Mutating a minibinder against a bacterial CBS-domain protein

The target was a putative bacterial signal-transduction protein containing cAMP-binding and CBS domains.

Target sequence: MQVRQVMTNDPVCCTPDTNLRDVAAMMVEYDCGSVPVVENYDNMRAVGVVTDRDITVRTVAAGKNPLECCAQDAMTDTVVSISPEADLMDAIRLMEETKVRRLPVTSANGAVVGMVAQADVIRNVDNEDAGLVVREVSRPTDGPNEVNQDVRHDS

Starting binder sequence: DTDRVLRQARRYLKVLGRHLDELRARQGGEPTRTDRNNYKDAQIFRKQLQRVLATERDPEKRREAREQLRSFERFERAFEEQLRQQ

The structures here were modeled, and every effect on binding is a prediction drawn from them, not a measurement.

1. The first mutant was E22Y+Q48K. In the starting binder, E22 on helix 1 formed a salt bridge with target R21, and Q48 on helix 2 hydrogen-bonded to the backbone of target Y41. Predicted affinity was about the same, so the starting design remained the incumbent, the best design so far. Y22 found no stable partner, while K48 kept the backbone bond, probably because lysine can donate a hydrogen bond as glutamine does.

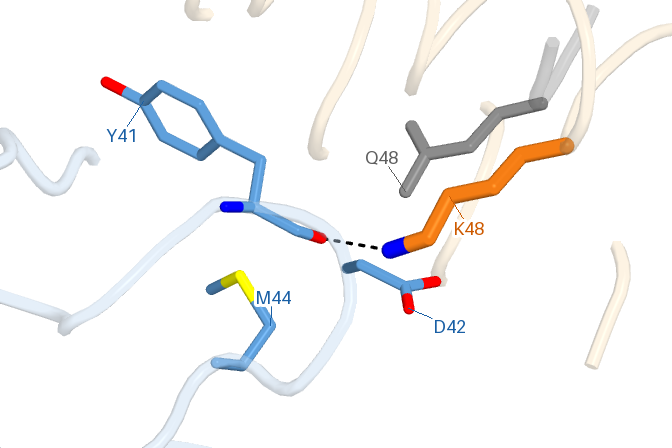
Q48K with target Y41, D42 and M44; close-ups show the old side chain in gray, the new one in orange and target residues in blue. The close-ups each come from a single predicted structure, whose polar contacts are dashed; the discussion ignores those that don't recur across predictions.

2. I44K changed a helix 2 isoleucine that lay against target Y41 and D42. The mutant was far less likely to bind, by the model, and was dropped. It could not be placed reliably on the target, leaving no new contacts to read. Plausibly, a branched hydrocarbon covered the tyrosine in a way that a flexible, charged lysine could not, even with an aspartate nearby.

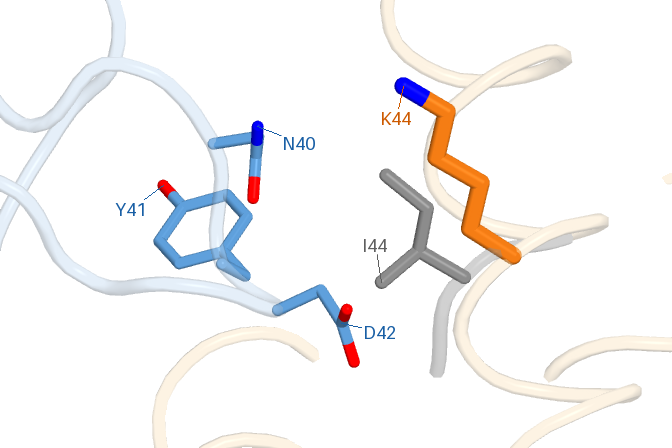
I44K with target N40, Y41 and D42.

3. N37A+D41E altered two helix 2 residues: N37 rested against target D17, and D41 against target Y41. Predicted affinity fell sharply, and the incumbent stayed. Both replacements still touched those partners, but binder K40 lost its salt bridge to target D17 and binder I44 lost contact with target Y41. Those neighboring losses may explain the drop, though neither mutation could be blamed individually.

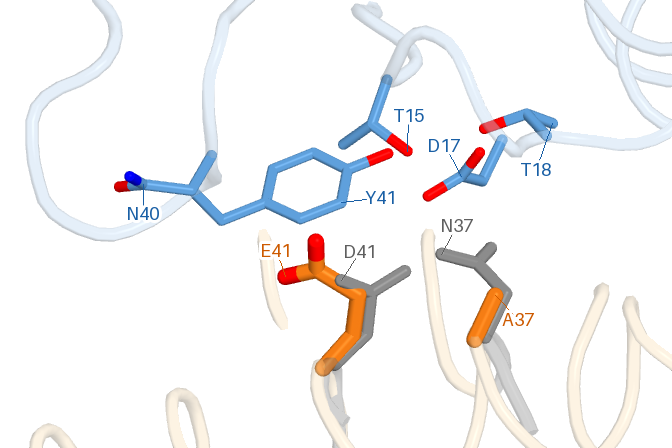
N37A+D41E with target T15, D17, T18, N40 and Y41.

4. V15F enlarged a helix 1 side chain that touched target D22. Predicted affinity was higher, and this mutant became the incumbent. The phenylalanine lay against target A25, M26, E29 and Y30, a helical stretch with plenty of nonpolar surface. The ring probably covered a patch that valine was too short to reach.

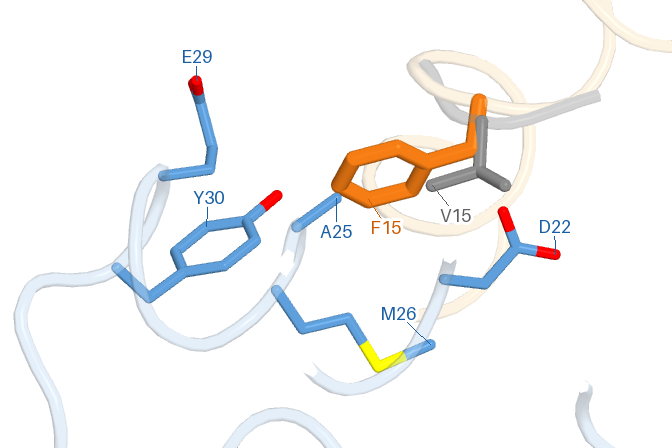
V15F with target D22, A25, M26, E29 and Y30.

5. Next came K14N+R33Y+Q48N. In the incumbent, binder K14 made a salt bridge with target E29, R33 touched target C70, and Q48 bonded to the backbone of target Y41. By the model, this mutant was less likely to bind, and it was set aside. N14 hydrogen-bonded to target Y30 and Y33 to target D17, while N48 only grazed target Y41 and D42. The new bonds may not have repaid the loss of the salt bridge and the backbone bond.

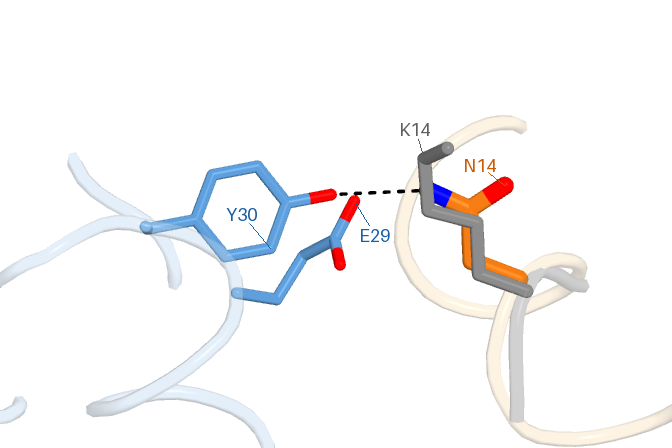
K14N with target E29 and Y30.

6. Q8R+Q82K paired a helix 1 position, where Q8 hydrogen-bonded to target D10, with a helix 3 position that had no lasting target contact. The pair raised predicted affinity, and both mutations were carried forward. R8 formed a salt bridge with target D10 and reached target M44, while K82 stayed out of the interface. A long, positive side chain beside an acidic loop is the likelier explanation, although Q8R was not tested alone.

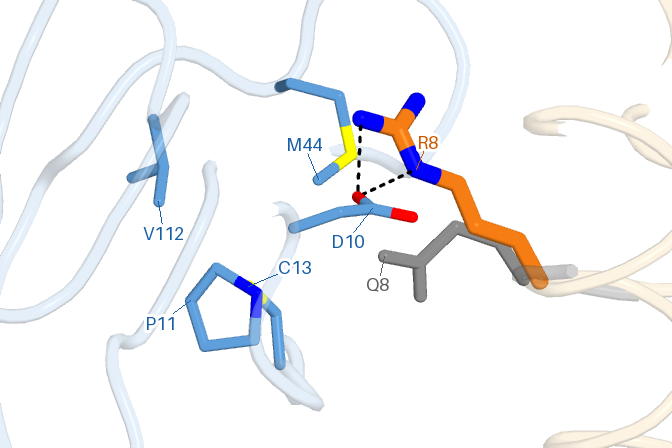
Q8R with target D10, P11, C13, M44 and V112.

7. F45K+Q48N changed two helix 2 residues that met target Y41, F45 through its ring and Q48 through a hydrogen bond to the target backbone. Predicted affinity was much lower, and neither mutation was kept. The model settled on no dependable arrangement for the complex. As with I44K, a lysine had replaced a hydrophobic neighbor of the tyrosine, which is a plausible cause, but the shorter side chain at 48 may also have contributed.

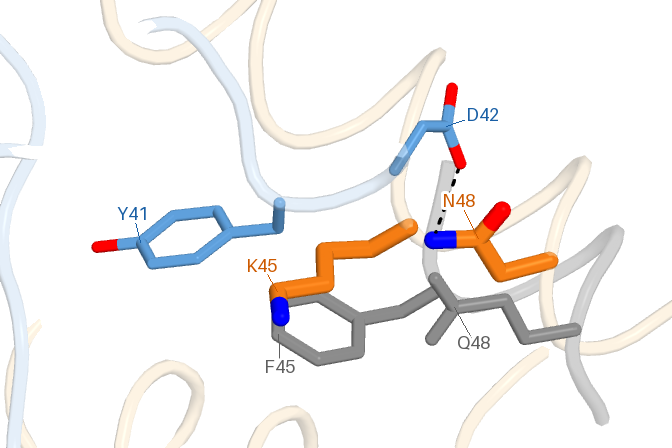
F45K+Q48N with target Y41 and D42.

8. E22A trimmed the binder glutamate that paired with target R21 down to a methyl group. Predicted affinity hardly moved, and the incumbent held. Alanine made no persistent contact with the target, so the salt bridge appeared dispensable. An exposed ion pair often adds little, because water solvates the separated charges well.

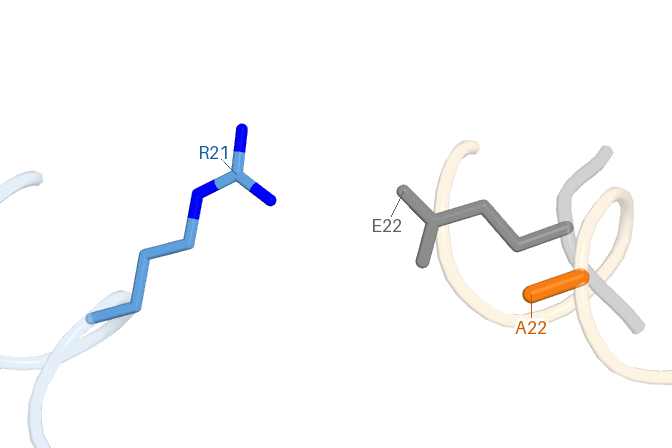
E22A with target R21.

9. D41E was then tried alone, adding a methylene to the binder aspartate that leaned on target Y41. The mutant was less likely to bind, by the model, and was discarded. E41 kept that contact and added a hydrogen bond to the tyrosine's backbone, and binder R33, N37 and I44 picked up contacts too. Yet the salt bridge from binder K40 to target D17 disappeared, just as in mutant 3. The longer side chain may have disturbed how helix 2 sat, at a cost the added contacts did not cover.

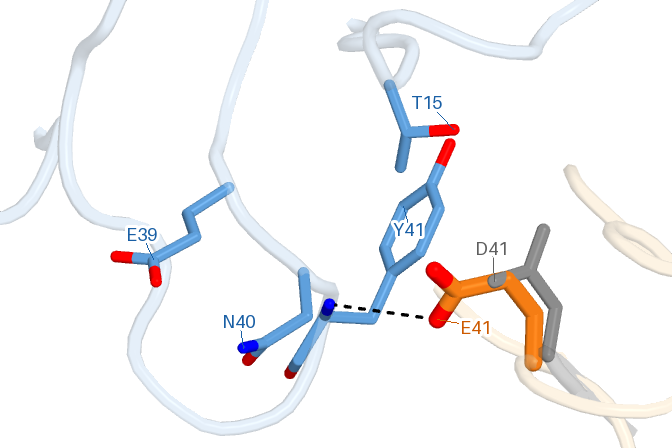
D41E with target T15, E39, N40 and Y41.

10. R11Q+H19D+D41S changed both interface helices. Binder R11 had a salt bridge and a backbone hydrogen bond with target D10 and lay against target V12 and Y30; H19 hydrogen-bonded to target D22; D41 touched target Y41. Predicted affinity came out lower, leaving the incumbent in place. Q11 kept all but the salt bridge, and S41 still met the tyrosine. D19 paired with target R21 but sat close to the negative target D22. That repulsion is a reasonable suspect, though the three effects could not be separated.

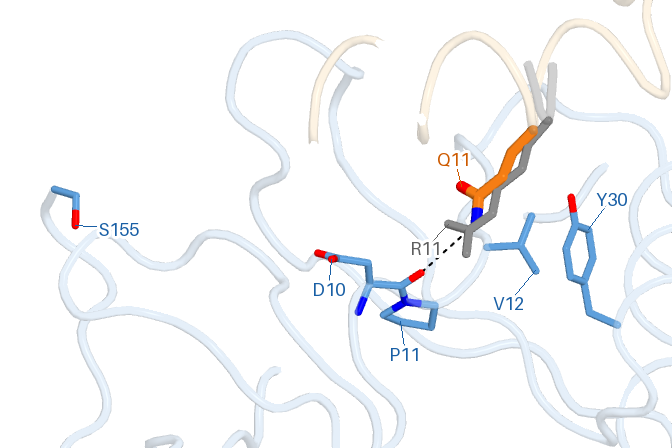
R11Q with target D10, P11, V12, Y30 and S155.

11. E22D+Q48P replaced the binder's partners for target R21 and the backbone of target Y41. The model rated this mutant less likely to bind, so it went no further. Neither new residue held a contact with the target. Since E22A had given up the salt bridge harmlessly, proline was the likelier culprit: it cannot donate a hydrogen bond and tends to distort a helix.

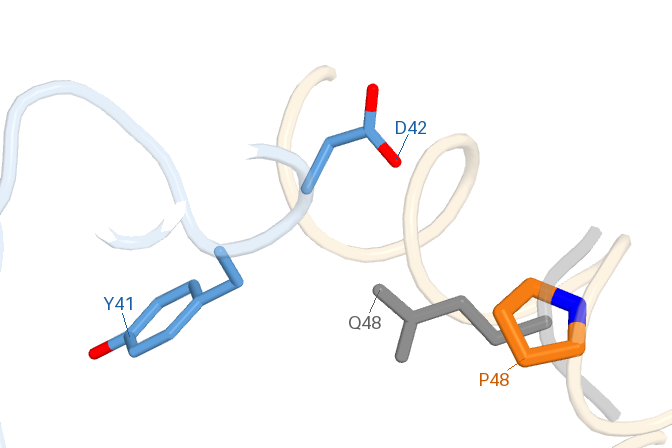
Q48P with target Y41 and D42.

12. Y12F+E22S removed the hydroxyl from binder Y12, which rested on target Y41, and again replaced the glutamate facing target R21. Predicted affinity was essentially unchanged, and the mutations were not adopted. F12 still lay against the tyrosine, while S22 had no regular partner. The ring, more than its hydroxyl, seemed to be what position 12 supplied.

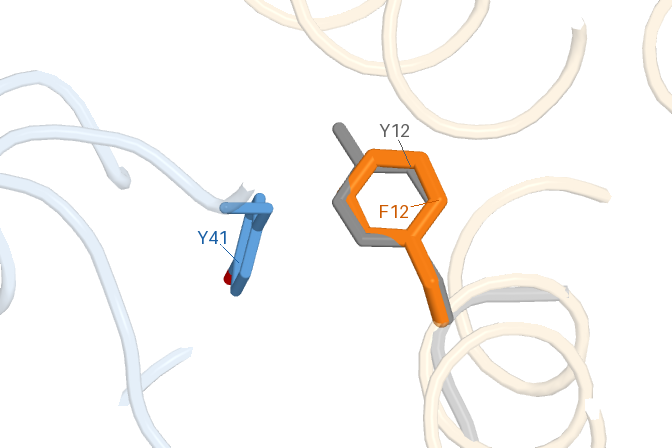
Y12F with target Y41.

13. R11H+T34D+L83E put one mutation in each helix. Binder R11 engaged target D10, V12 and Y30, T34 only brushed target N19 and D22, and L83 had no sustained contact. This mutant was more likely to bind, by the model, and took over as the incumbent with all three mutations. H11 gave up the salt bridge but kept the backbone bond to target D10, lay against V12 and Y30, and added a hydrogen bond to Y30. D34 settled against target N19, and E83 made no steady contact. Elsewhere, binder R4 paired with target D10 and binder R8 bonded to the backbone of target V112. A compact, polar ring may suit position 11, but the credit belongs to the set.

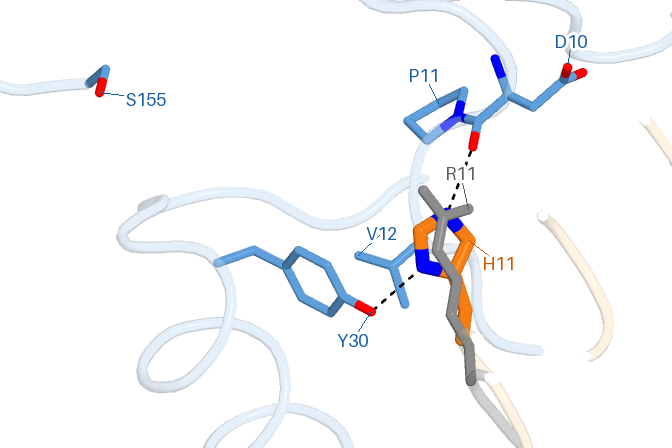
R11H with target D10, P11, V12, Y30 and S155.

14. R7N+R8K replaced two binder arginines that both formed salt bridges with target D10; R8 also reached target M44 and the backbone of V112. Predicted affinity stayed about level, so the incumbent kept its arginines. N7 hydrogen-bonded to target D10, while K8 stayed against target M44 and bonded to the backbone of target Y41. Binder Q48 also gained a bond to target D42. These substitute contacts may have offset the lost ion pairs.

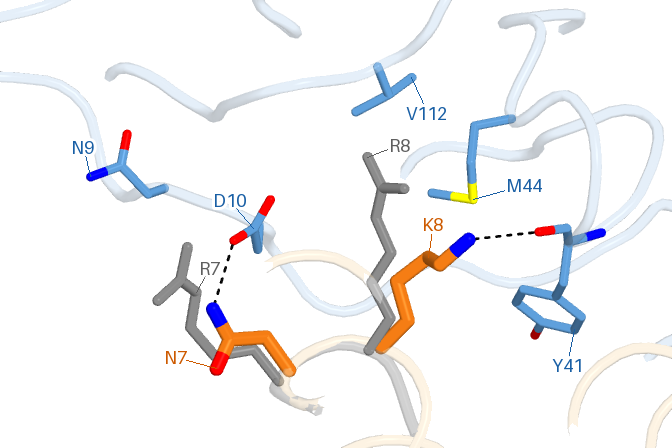
R7N+R8K with target N9, D10, Y41, M44 and V112.

15. F15W+D34T enlarged the binder ring that covered target A25, M26, E29 and Y30, and restored threonine where D34 touched target N19. The result was lower predicted affinity, and the incumbent stood. W15 met target V12 and M26 but left the rest of the patch, while T34 hydrogen-bonded to target N19. Tryptophan may have been too bulky to sit as phenylalanine did, although undoing T34D could also have mattered.

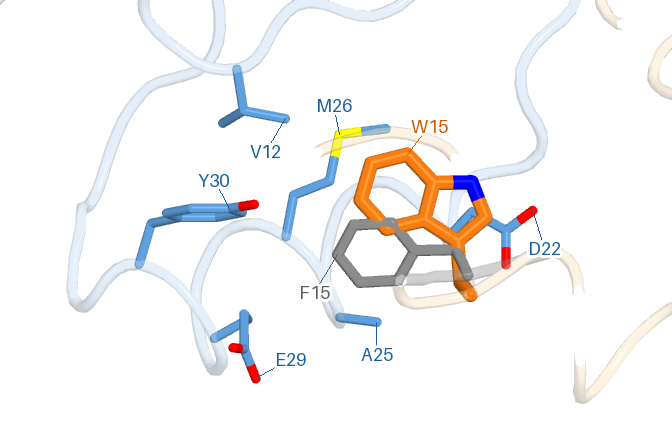
F15W with target V12, D22, A25, M26, E29 and Y30.

16. In H11F+Y12F+K40R, the outgoing histidine hydrogen-bonded to target Y30 and the backbone of D10, the tyrosine touched target Y41, and the lysine paired with target D17. By the model, binding became less likely, and the mutant was rejected. F12 and R40 preserved their predecessors' contacts. F11 lay against target P11, V12 and Y30 but could make neither hydrogen bond. With Y12F tolerated earlier, that loss was the most plausible cause, though K40R was never isolated.

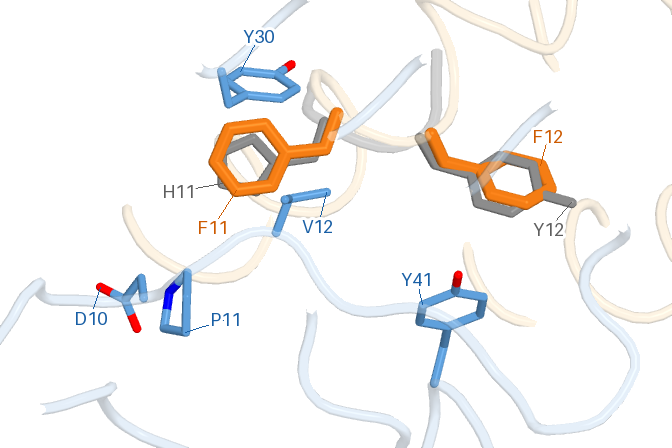
H11F+Y12F with target D10, P11, V12, Y30 and Y41.

The best design overall was mutant 13, carrying Q8R+R11H+V15F+T34D+Q82K+L83E. Its predicted affinity was far higher than the starting binder's, and its interface was modeled with confidence.

Final binder sequence: DTDRVLRRARHYLKFLGRHLDELRARQGGEPTRDDRNNYKDAQIFRKQLQRVLATERDPEKRREAREQLRSFERFERAFEEKERQQ

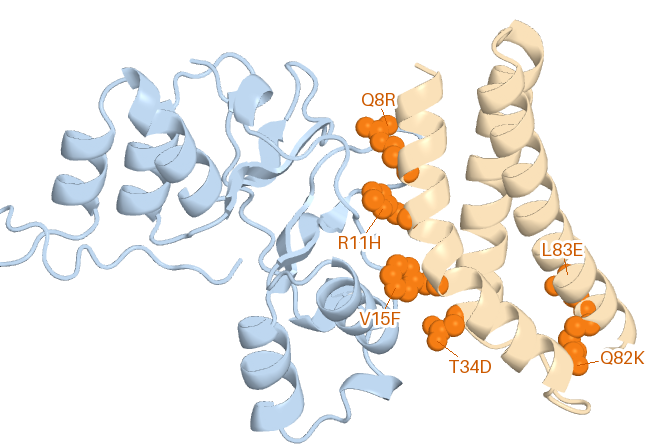
The final complex, with the target in pale blue, the binder in pale orange and side chains that differ from the start as orange spheres.

On binder helix 1, the predictions favor phenylalanine at 15, covering target A25, M26, E29 and Y30; this was the only gain traced to a single mutation. They also favor a side chain at 11 that can hydrogen-bond while lying against target V12 and Y30, as histidine did. Arginines at 4, 7 and 8 complemented target D10, though the latter two could be exchanged for other hydrogen-bond donors. Binder K14 and H19 look worth keeping opposite target E29 and D22, on the evidence of combined mutants, while position 22 tolerated varied side chains.

Around target Y41, the predictions favor an aromatic ring at binder position 12, hydrophobic residues at 44 and 45, aspartate at 41, and a long hydrogen-bond donor at 48. Binder K40 should keep its salt bridge to target D17. The clearest changes to avoid are lysine at 44 and glutamate at 41. Lysine at 45, asparagine or proline at 48, aspartate at 19, tryptophan at 15 and phenylalanine at 11 are also suspect, though each lowered predicted affinity only in company with other mutations.